# Designing a nanobody against an ester cyclase

Target, an ester cyclase from Pseudomonadota (possibly one domain): MFKKPLLVFIIGLALSAGCSQDLAEVNKQTVRQMIAAINERDFEALDRLVAADVHRYSAATPGVTVENLEQFKAYLRQDLAAVPDASQEIKHLLGEDDLVAVHARYRGTQKGHFGPFPPTDKPLDIPFIAVLRLEQGKIAEMWVEWDNLNALTQLGHSPR

Starting nanobody: QVQLQESGGGLVQAGGSLRLSCAASGRTFSNYHMGWFRQAPGKEREFVATVSSSGGKTVYADFVKGRFTLSRDNAKNMVYLQMNSLKPEDTAVYYCGATVAINDYPNPVYADYWGQGTQVTVSS

Here is the predicted structure of the unmutated complex.
Amino acid sequence: MFKKPLLVFIIGLALSAGCSQDLAEVNKQTVRQMIAAINERDFEALDRLVAADVHRYSAATPGVTVENLEQFKAYLRQDLAAVPDASQEIKHLLGEDDLVAVHARYRGTQKGHFGPFPPTDKPLDIPFIAVLRLEQGKIAEMWVEWDNLNALTQLGHSPR
Amino acid sequence: QVQLQESGGGLVQAGGSLRLSCAASGRTFSNYHMGWFRQAPGKEREFVATVSSSGGKTVYADFVKGRFTLSRDNAKNMVYLQMNSLKPEDTAVYYCGATVAINDYPNPVYADYWGQGTQVTVSS
Repeated sequence: MFKKPLLVFIIGLALSAGCSQDLAEVNKQTVRQMIAAINERDFEALDRLVAADVHRYSAATPGVTVENLEQFKAYLRQDLAAVPDASQEIKHLLGEDDLVAVHARYRGTQKGHFGPFPPTDKPLDIPFIAVLRLEQGKIAEMWVEWDNLNALTQLGHSPR
Repeated sequence: QVQLQESGGGLVQAGGSLRLSCAASGRTFSNYHMGWFRQAPGKEREFVATVSSSGGKTVYADFVKGRFTLSRDNAKNMVYLQMNSLKPEDTAVYYCGATVAINDYPNPVYADYWGQGTQVTVSS
């Protein structure tokens, strides 16, 4: 029971709502900065934006392990080896508490191997969805998904 | 961080053989795909061979044509490139490369860490 029950309750609710929206906006900005750094190939900037023990989960990349920042940077470098002109464009960005949801567009040209799939010189243009969890101002977890059947079809590869 | 040191380069006559070695130190060797690349004067560095961190998959460039054999010894943190039937066109600086393994597919065009290189010269 509040000692000044009505006034304290009203003040507490307003402060909680304001803090939640401020955190979400800061977290959205951190995600924007990460995507910009990736587009600019500025992997040193990721040290400020991404947790050292970051985890990336994706059913779209079976067998891929990302459990720290060194592995996340390796994932990005290997993606760039396959698609050197890759770019990501945010379409929608939503934030609530410690979570950010991204709807984005990935574009580029396959110049290298995508796992077992040889280069095709064909364009790739796919939407993806990600949910990212931030902790202490840094990206700590991400769940990233896209349609691999669509991606392989665009590249002229047959699903295995 | 992993540190890489090549050895075993030198001068050899055409048709001869050399065995290159790459010693790795630092972080756990089994976390890396390992490979060899080469660079001739005035040319871009090109892929020669890679082997997965597990040792289960090996990829060779087409120009190797069975003349080179790549192996790794995770107990000794060593990678070896046995080069047979050498040609003058094989003359280059050979670099050992390590790639952080995030799956079981060694990437033939990329390495995260490089050695200093060892010169191989094949005379006619």

The site combines a helical stretch of the target, Glu70 to Ala82, with loops at Gly63 to Thr65 and Gly112 to Pro116. The nanobody meets it mainly through CDR3, which holds every changed position below unless noted. Numbering is sequential along each chain and follows no antibody scheme.

All structures and binding outcomes here are computed, and none is measured. Each mutant is compared with the parent sequence, the best design so far, which stays in place unless a mutant improves on it.

## 1. Val100Ile + Val109Asn

Problem: Is Val100Ile + Val109Asn predicted to make a better or a worse binder?

Solution: A better one, and it becomes the parent sequence. Ile100 keeps valine's packing on target Glu70 and Ala74 and its backbone hydrogen bond to Gln78, but leaves Gln71. Where Val109 only grazes target Ala81, Asn109 packs against Ala81, Gly112 and His113 and hydrogen-bonds to the His113 backbone. Binder Pro108 also reaches His113. This mutant alone cannot divide the credit.

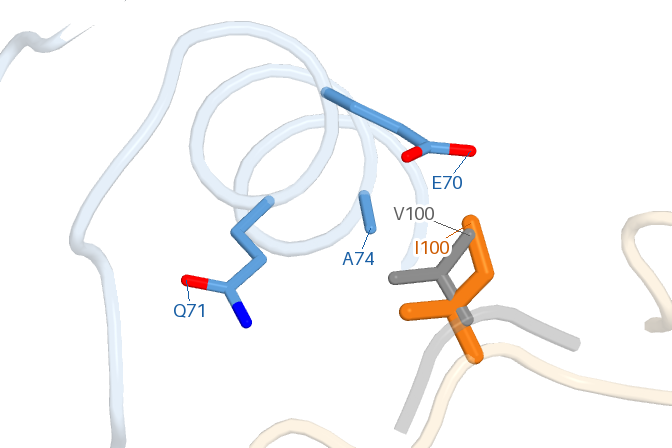
Val100Ile beside target Glu70, Gln71 and Ala74, with the old side chain gray, the new one orange and target residues blue. These views use one predicted model apiece and draw its polar contacts as dashes; the text follows the consensus of the predictions, so the two can differ.

## 2. Tyr110Gln

Problem: Does predicted binding go down after Tyr110Gln?

Solution: No, it stays about level. Tyrosine lies against target Arg77, Gln78 and Ala81. Glutamine keeps the Ala81 contact and hydrogen-bonds to the Arg77 backbone, while binder Asp112 gains a salt bridge with Arg77. Polar contacts may offset the lost ring. Tyr110 stays.

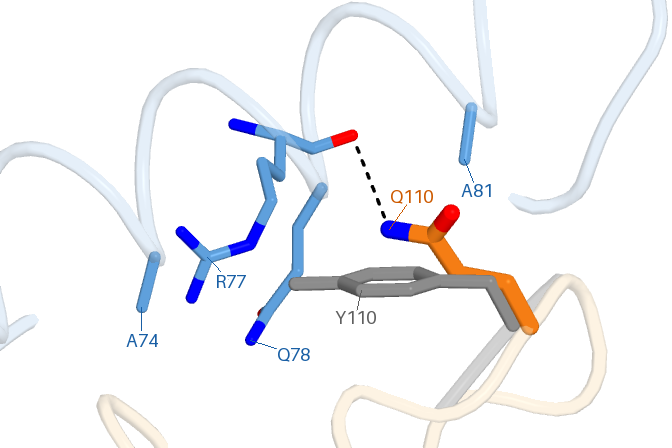
Tyr110Gln with target Arg77, Gln78 and Ala81.

## 3. Asn109Val

Problem: Which bin suits the prediction for Asn109Val: stronger, weaker or no change?

Solution: Weaker. Valine, which has no polar side-chain group, keeps only target Ala81, losing Gly112 and the packing and hydrogen bond at His113. Binder Tyr110 also loses its Ala81 contact. Since Ile100 is still present, this reversal isolates a benefit from Asn109.

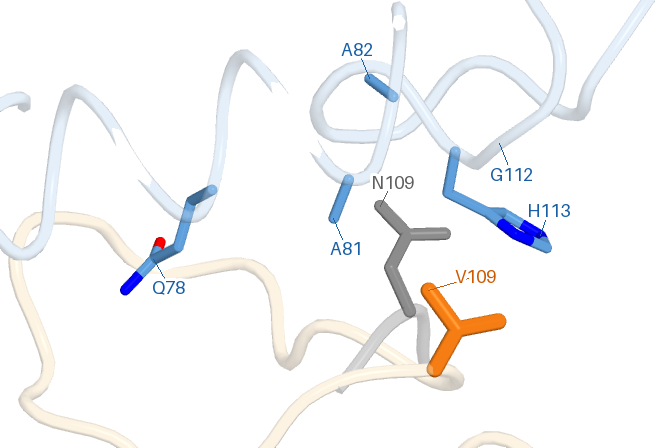
Asn109Val with target Ala81, Gly112 and His113.

## 4. Asn109Leu + Tyr113Gly

Problem: Is Asn109Leu + Tyr113Gly good or bad for predicted binding?

Solution: Bad. Leucine merely brushes target Ala81 and Gly112 and loses asparagine's hydrogen bond to His113. Glycine removes binder Tyr113's hydrogen bond to target Glu70, although binder Arg27 gains a salt bridge there. Either change could be responsible.

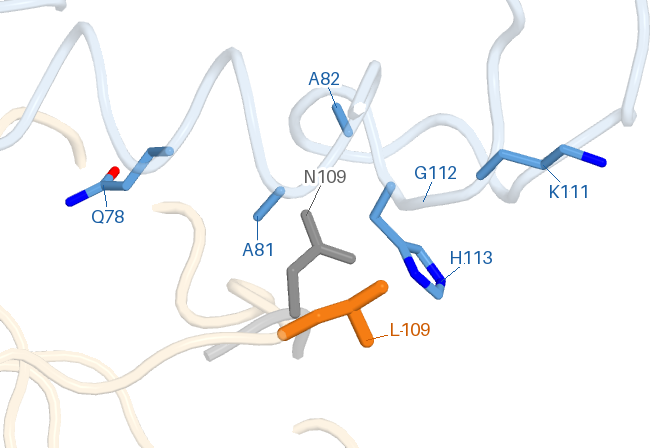
Asn109Leu with target Ala81, Gly112 and His113.

## 5. Pro108Arg

Problem: What is the expected binding consequence of Pro108Arg?

Solution: Improvement. Proline only packs on target His113, whereas arginine both packs and hydrogen-bonds there. A flexible polar side chain plausibly suits histidine's polar ring. Arg108 joins the parent sequence.

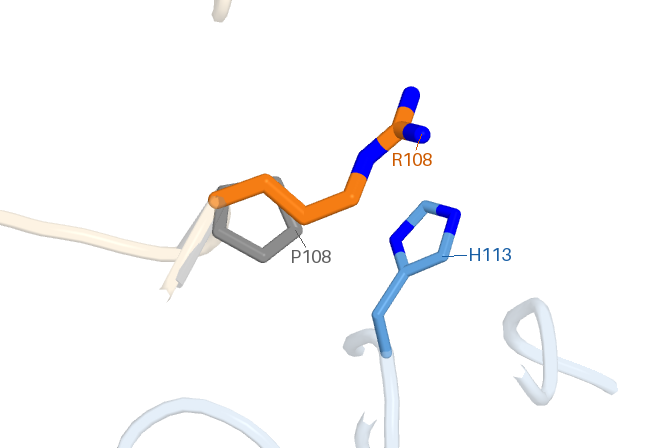
Pro108Arg with target His113.

## 6. Asn109Asp

Problem: What net effect on binding is predicted for Asn109Asp?

Solution: Essentially none, so Asn109 stays. Aspartate retains the packing and backbone hydrogen bond at target His113 and adds hydrogen bonding to the histidine itself, but gives up Ala81 and Gly112. Together with the valine result, this suggests that a short polar side chain matters here, charged or neutral.

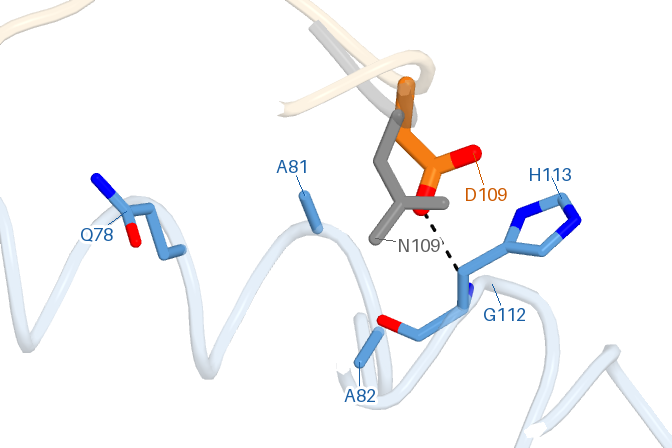
Asn109Asp with target Ala81, Gly112 and His113.

## 7. Thr99Phe

Problem: Does Thr99Phe give a better or a worse predicted binder?

Solution: A worse one. Threonine only skims target Gln78, and phenylalanine makes no lasting contact with the target. So small a loss hardly explains the result; the bulky ring may disturb the base of CDR3.

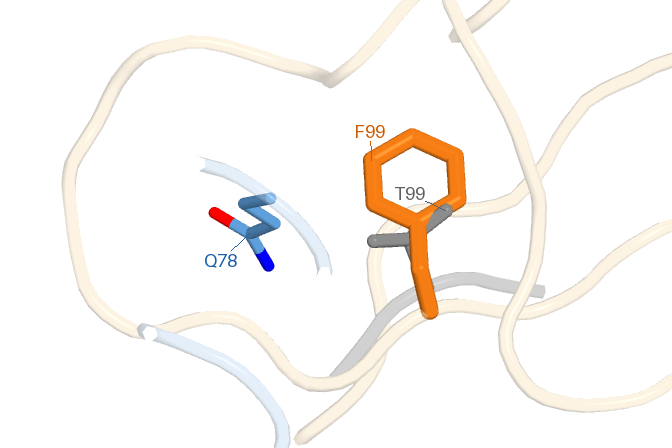
Thr99Phe near target Gln78.

## 8. Ile102Tyr

Problem: Is binding expected to fall with Ile102Tyr?

Solution: Yes, sharply. Isoleucine nestles among target Gln71, Ala74, Tyr75 and Gln78, while its backbone hydrogen-bonds to that of Thr65. With tyrosine, no reliable bound arrangement emerges, so its contacts are unknown. The ring is probably too large for this spot.

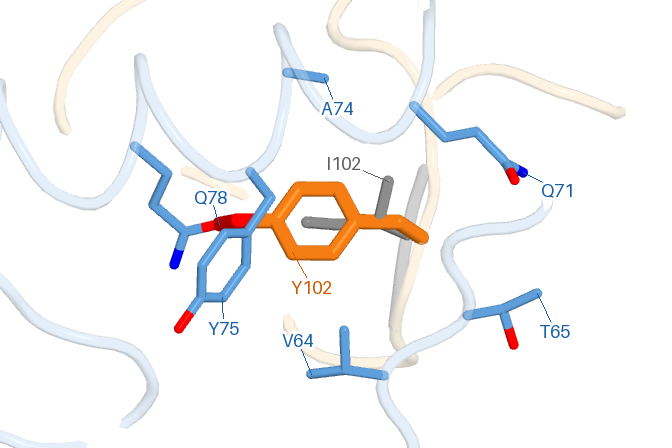
Ile102Tyr among target Thr65, Gln71, Ala74, Tyr75 and Gln78.

## 9. Asn103Glu

Problem: Sort Asn103Glu by predicted binding: stronger, weaker or unchanged?

Solution: Stronger, and Glu103 enters the parent sequence. Asparagine and glutamate both rest against target Val64, so the contacts do not explain the gain. Added length or negative charge might help.

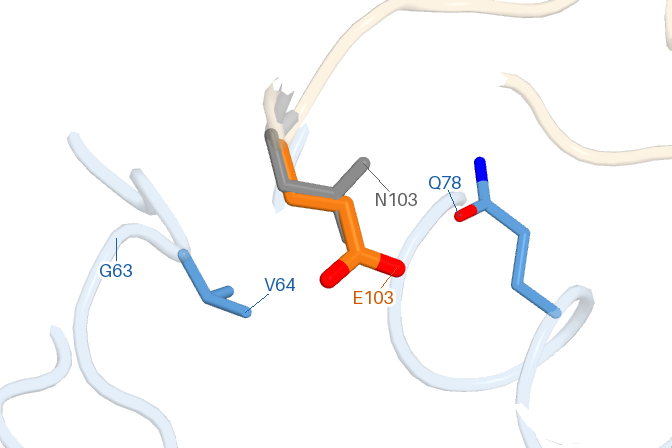
Asn103Glu with target Gly63, Val64 and Gln78.

## 10. Thr99Gln

Problem: Good or bad for modelled binding: Thr99Gln?

Solution: Bad. Both residues only graze target Gln78, so contacts offer no explanation. With an aromatic and a polar replacement both faring worse, compact, branched threonine may be supporting the loop's shape.

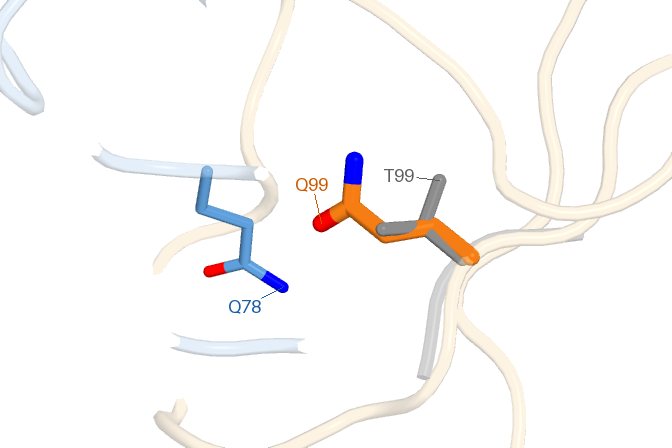
Thr99Gln near target Gln78.

## 11. Asp104Ile + Tyr105Gly

Problem: Which word describes the predicted effect of Asp104Ile + Tyr105Gly on binding?

Solution: Decline, and a large one. Asp104 has no steady target contact, and isoleucine only brushes target Gly63 and Thr65. Glycine removes Tyr105's packing on target Gly115 and Pro116.

The nanobody shifts: its Asn31 hydrogen-bonds to target Gln71 and its His33 engages Thr65, but its Ile100 loses Ala74 and Gln78, and its Arg108 loses His113. Aromatic rings pack well on proline, so Tyr105 may be an anchor, though neither change is tested alone.

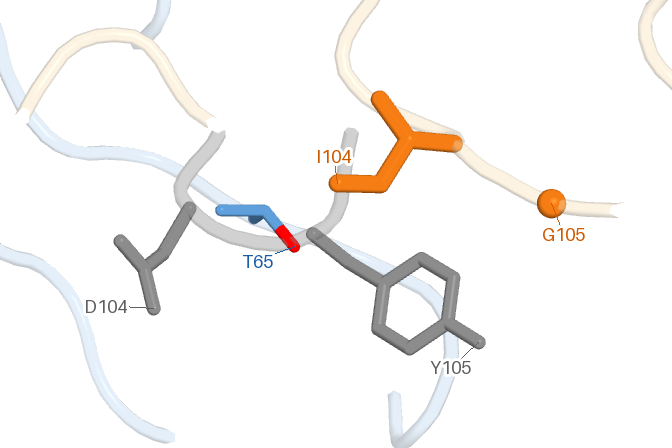
Asp104Ile + Tyr105Gly with target Thr65, the old binder laid onto the new pose.

## 12. Arg27Asn + Arg108Gln

Problem: What is the computed net effect of Arg27Asn + Arg108Gln on binding?

Solution: No clear gain or loss, and both arginines stay. In CDR1, Asn27 loses arginine's salt bridge with target Glu70. Gln108 packs on target His113, as arginine does, and adds a hydrogen bond to the Gly115 backbone. Both changes may be harmless, or they may cancel.

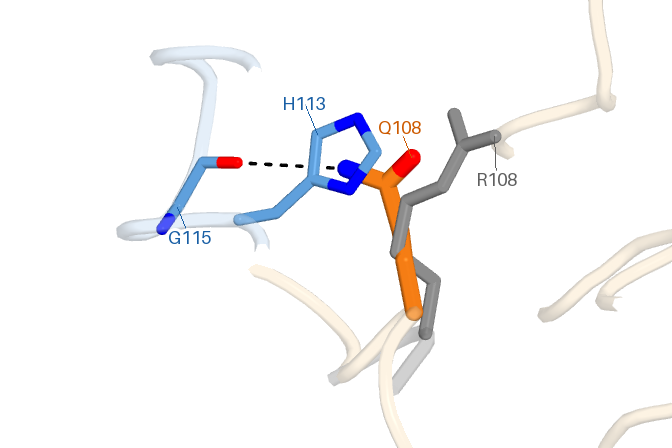
Arg108Gln with target His113 and Gly115.

## 13. Asp112Tyr

Problem: Is the Asp112Tyr binder predicted to be better or worse?

Solution: Far worse. In the parent sequence, binder Asp112 forms a salt bridge with target Arg77. The tyrosine mutant cannot be placed on the target with confidence. Lost charge pairing, added bulk or both could be the cause.

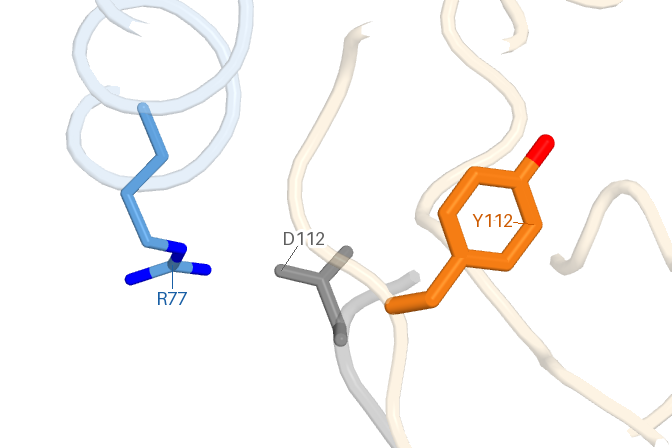
Asp112Tyr with target Arg77, the mutant laid onto the earlier design's pose.

## 14. Ile102Asn

Problem: Does Ile102Asn lower predicted binding?

Solution: Yes. Asparagine keeps the backbone pairing with target Thr65 and the packing on Gln71, and adds hydrogen bonds to Gln78 and the Thr65 and Gln71 backbones. However, it loses isoleucine's packing on Ala74, Tyr75 and Gln78.

Binder Glu103 now reaches target Gln78 and binder Asp104 engages Gly63, while binder Ile100 loses its hydrogen bond to Gln78. The new polar contacts apparently cannot replace a snug hydrophobic fit.

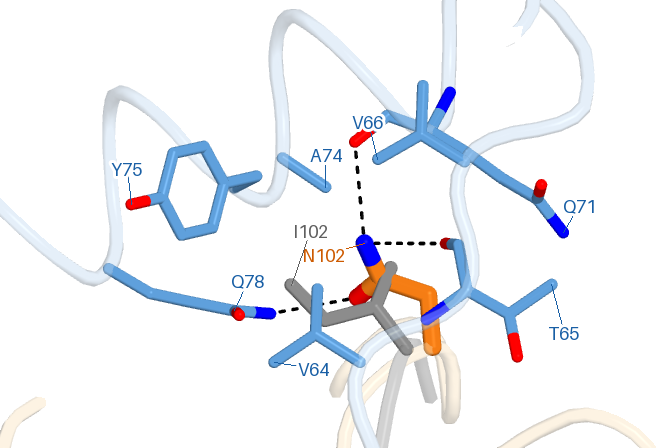
Ile102Asn among target Thr65, Gln71, Ala74, Tyr75 and Gln78.

## 15. Asn31Asp

Problem: Stronger, weaker or no change: what is predicted for Asn31Asp?

Solution: No real change, so Asn31 stays. Neither residue at this CDR1 position holds a steady contact with the target, which probably explains why the added charge matters little.

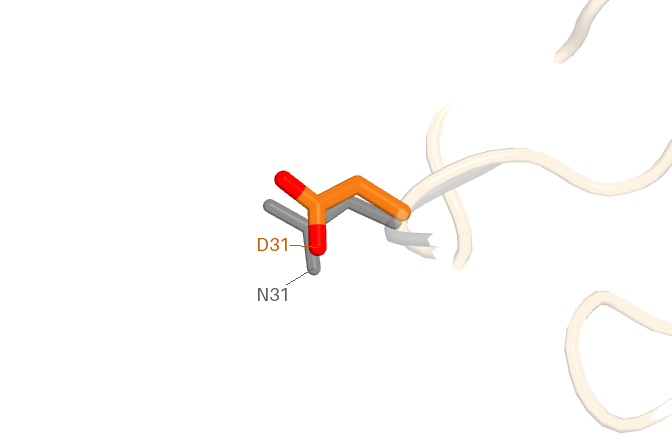
Asn31Asp, with no target residue close enough to draw.

## What this target wants

The best design is mutant 9, carrying Val100Ile + Asn103Glu + Pro108Arg + Val109Asn. It is predicted to bind far better than the starting nanobody, with moderate confidence in the modelled interface.

Final sequence: QVQLQESGGGLVQAGGSLRLSCAASGRTFSNYHMGWFRQAPGKEREFVATVSSSGGKTVYADFVKGRFTLSRDNAKNMVYLQMNSLKPEDTAVYYCGATIAIEDYPNRNYADYWGQGTQVTVSS

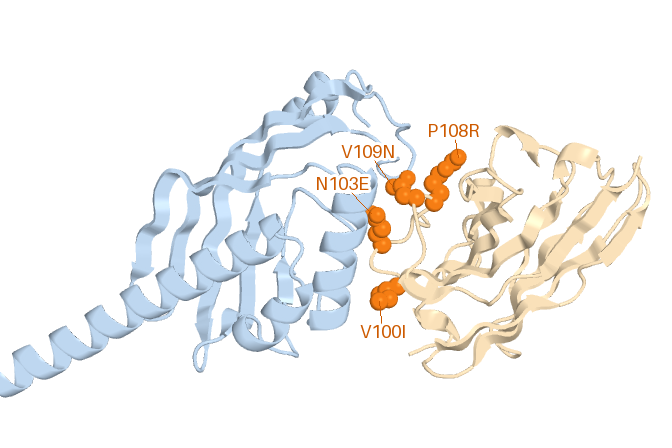
The final complex, with the target pale blue, the binder pale orange and the side chains that differ from the start as orange spheres.

Along the target's helix, the predictions favor a medium-sized hydrophobic residue at binder position 102, where isoleucine beats both tyrosine and asparagine. Binder Ile100 packs alongside, though its advantage over valine is not isolated. Binder Asp112 supplies a negative partner for target Arg77, and position 110 accepts tyrosine or glutamine.

At the target's His113 loop, they favor polar binder side chains: asparagine or aspartate at 109, and arginine, or possibly glutamine, at 108. Binder Tyr105 covers target Gly115 and Pro116 and appears worth keeping. Beside target Val64, glutamate is preferred to asparagine at binder position 103.

The predictions argue against tyrosine at binder positions 102 and 112, hydrophobic residues at 109, larger replacements for Thr99, and changing Asp104 and Tyr105 together to isoleucine and glycine. Extra hydrogen bonds are not favored when they cost the hydrophobic packing at position 102.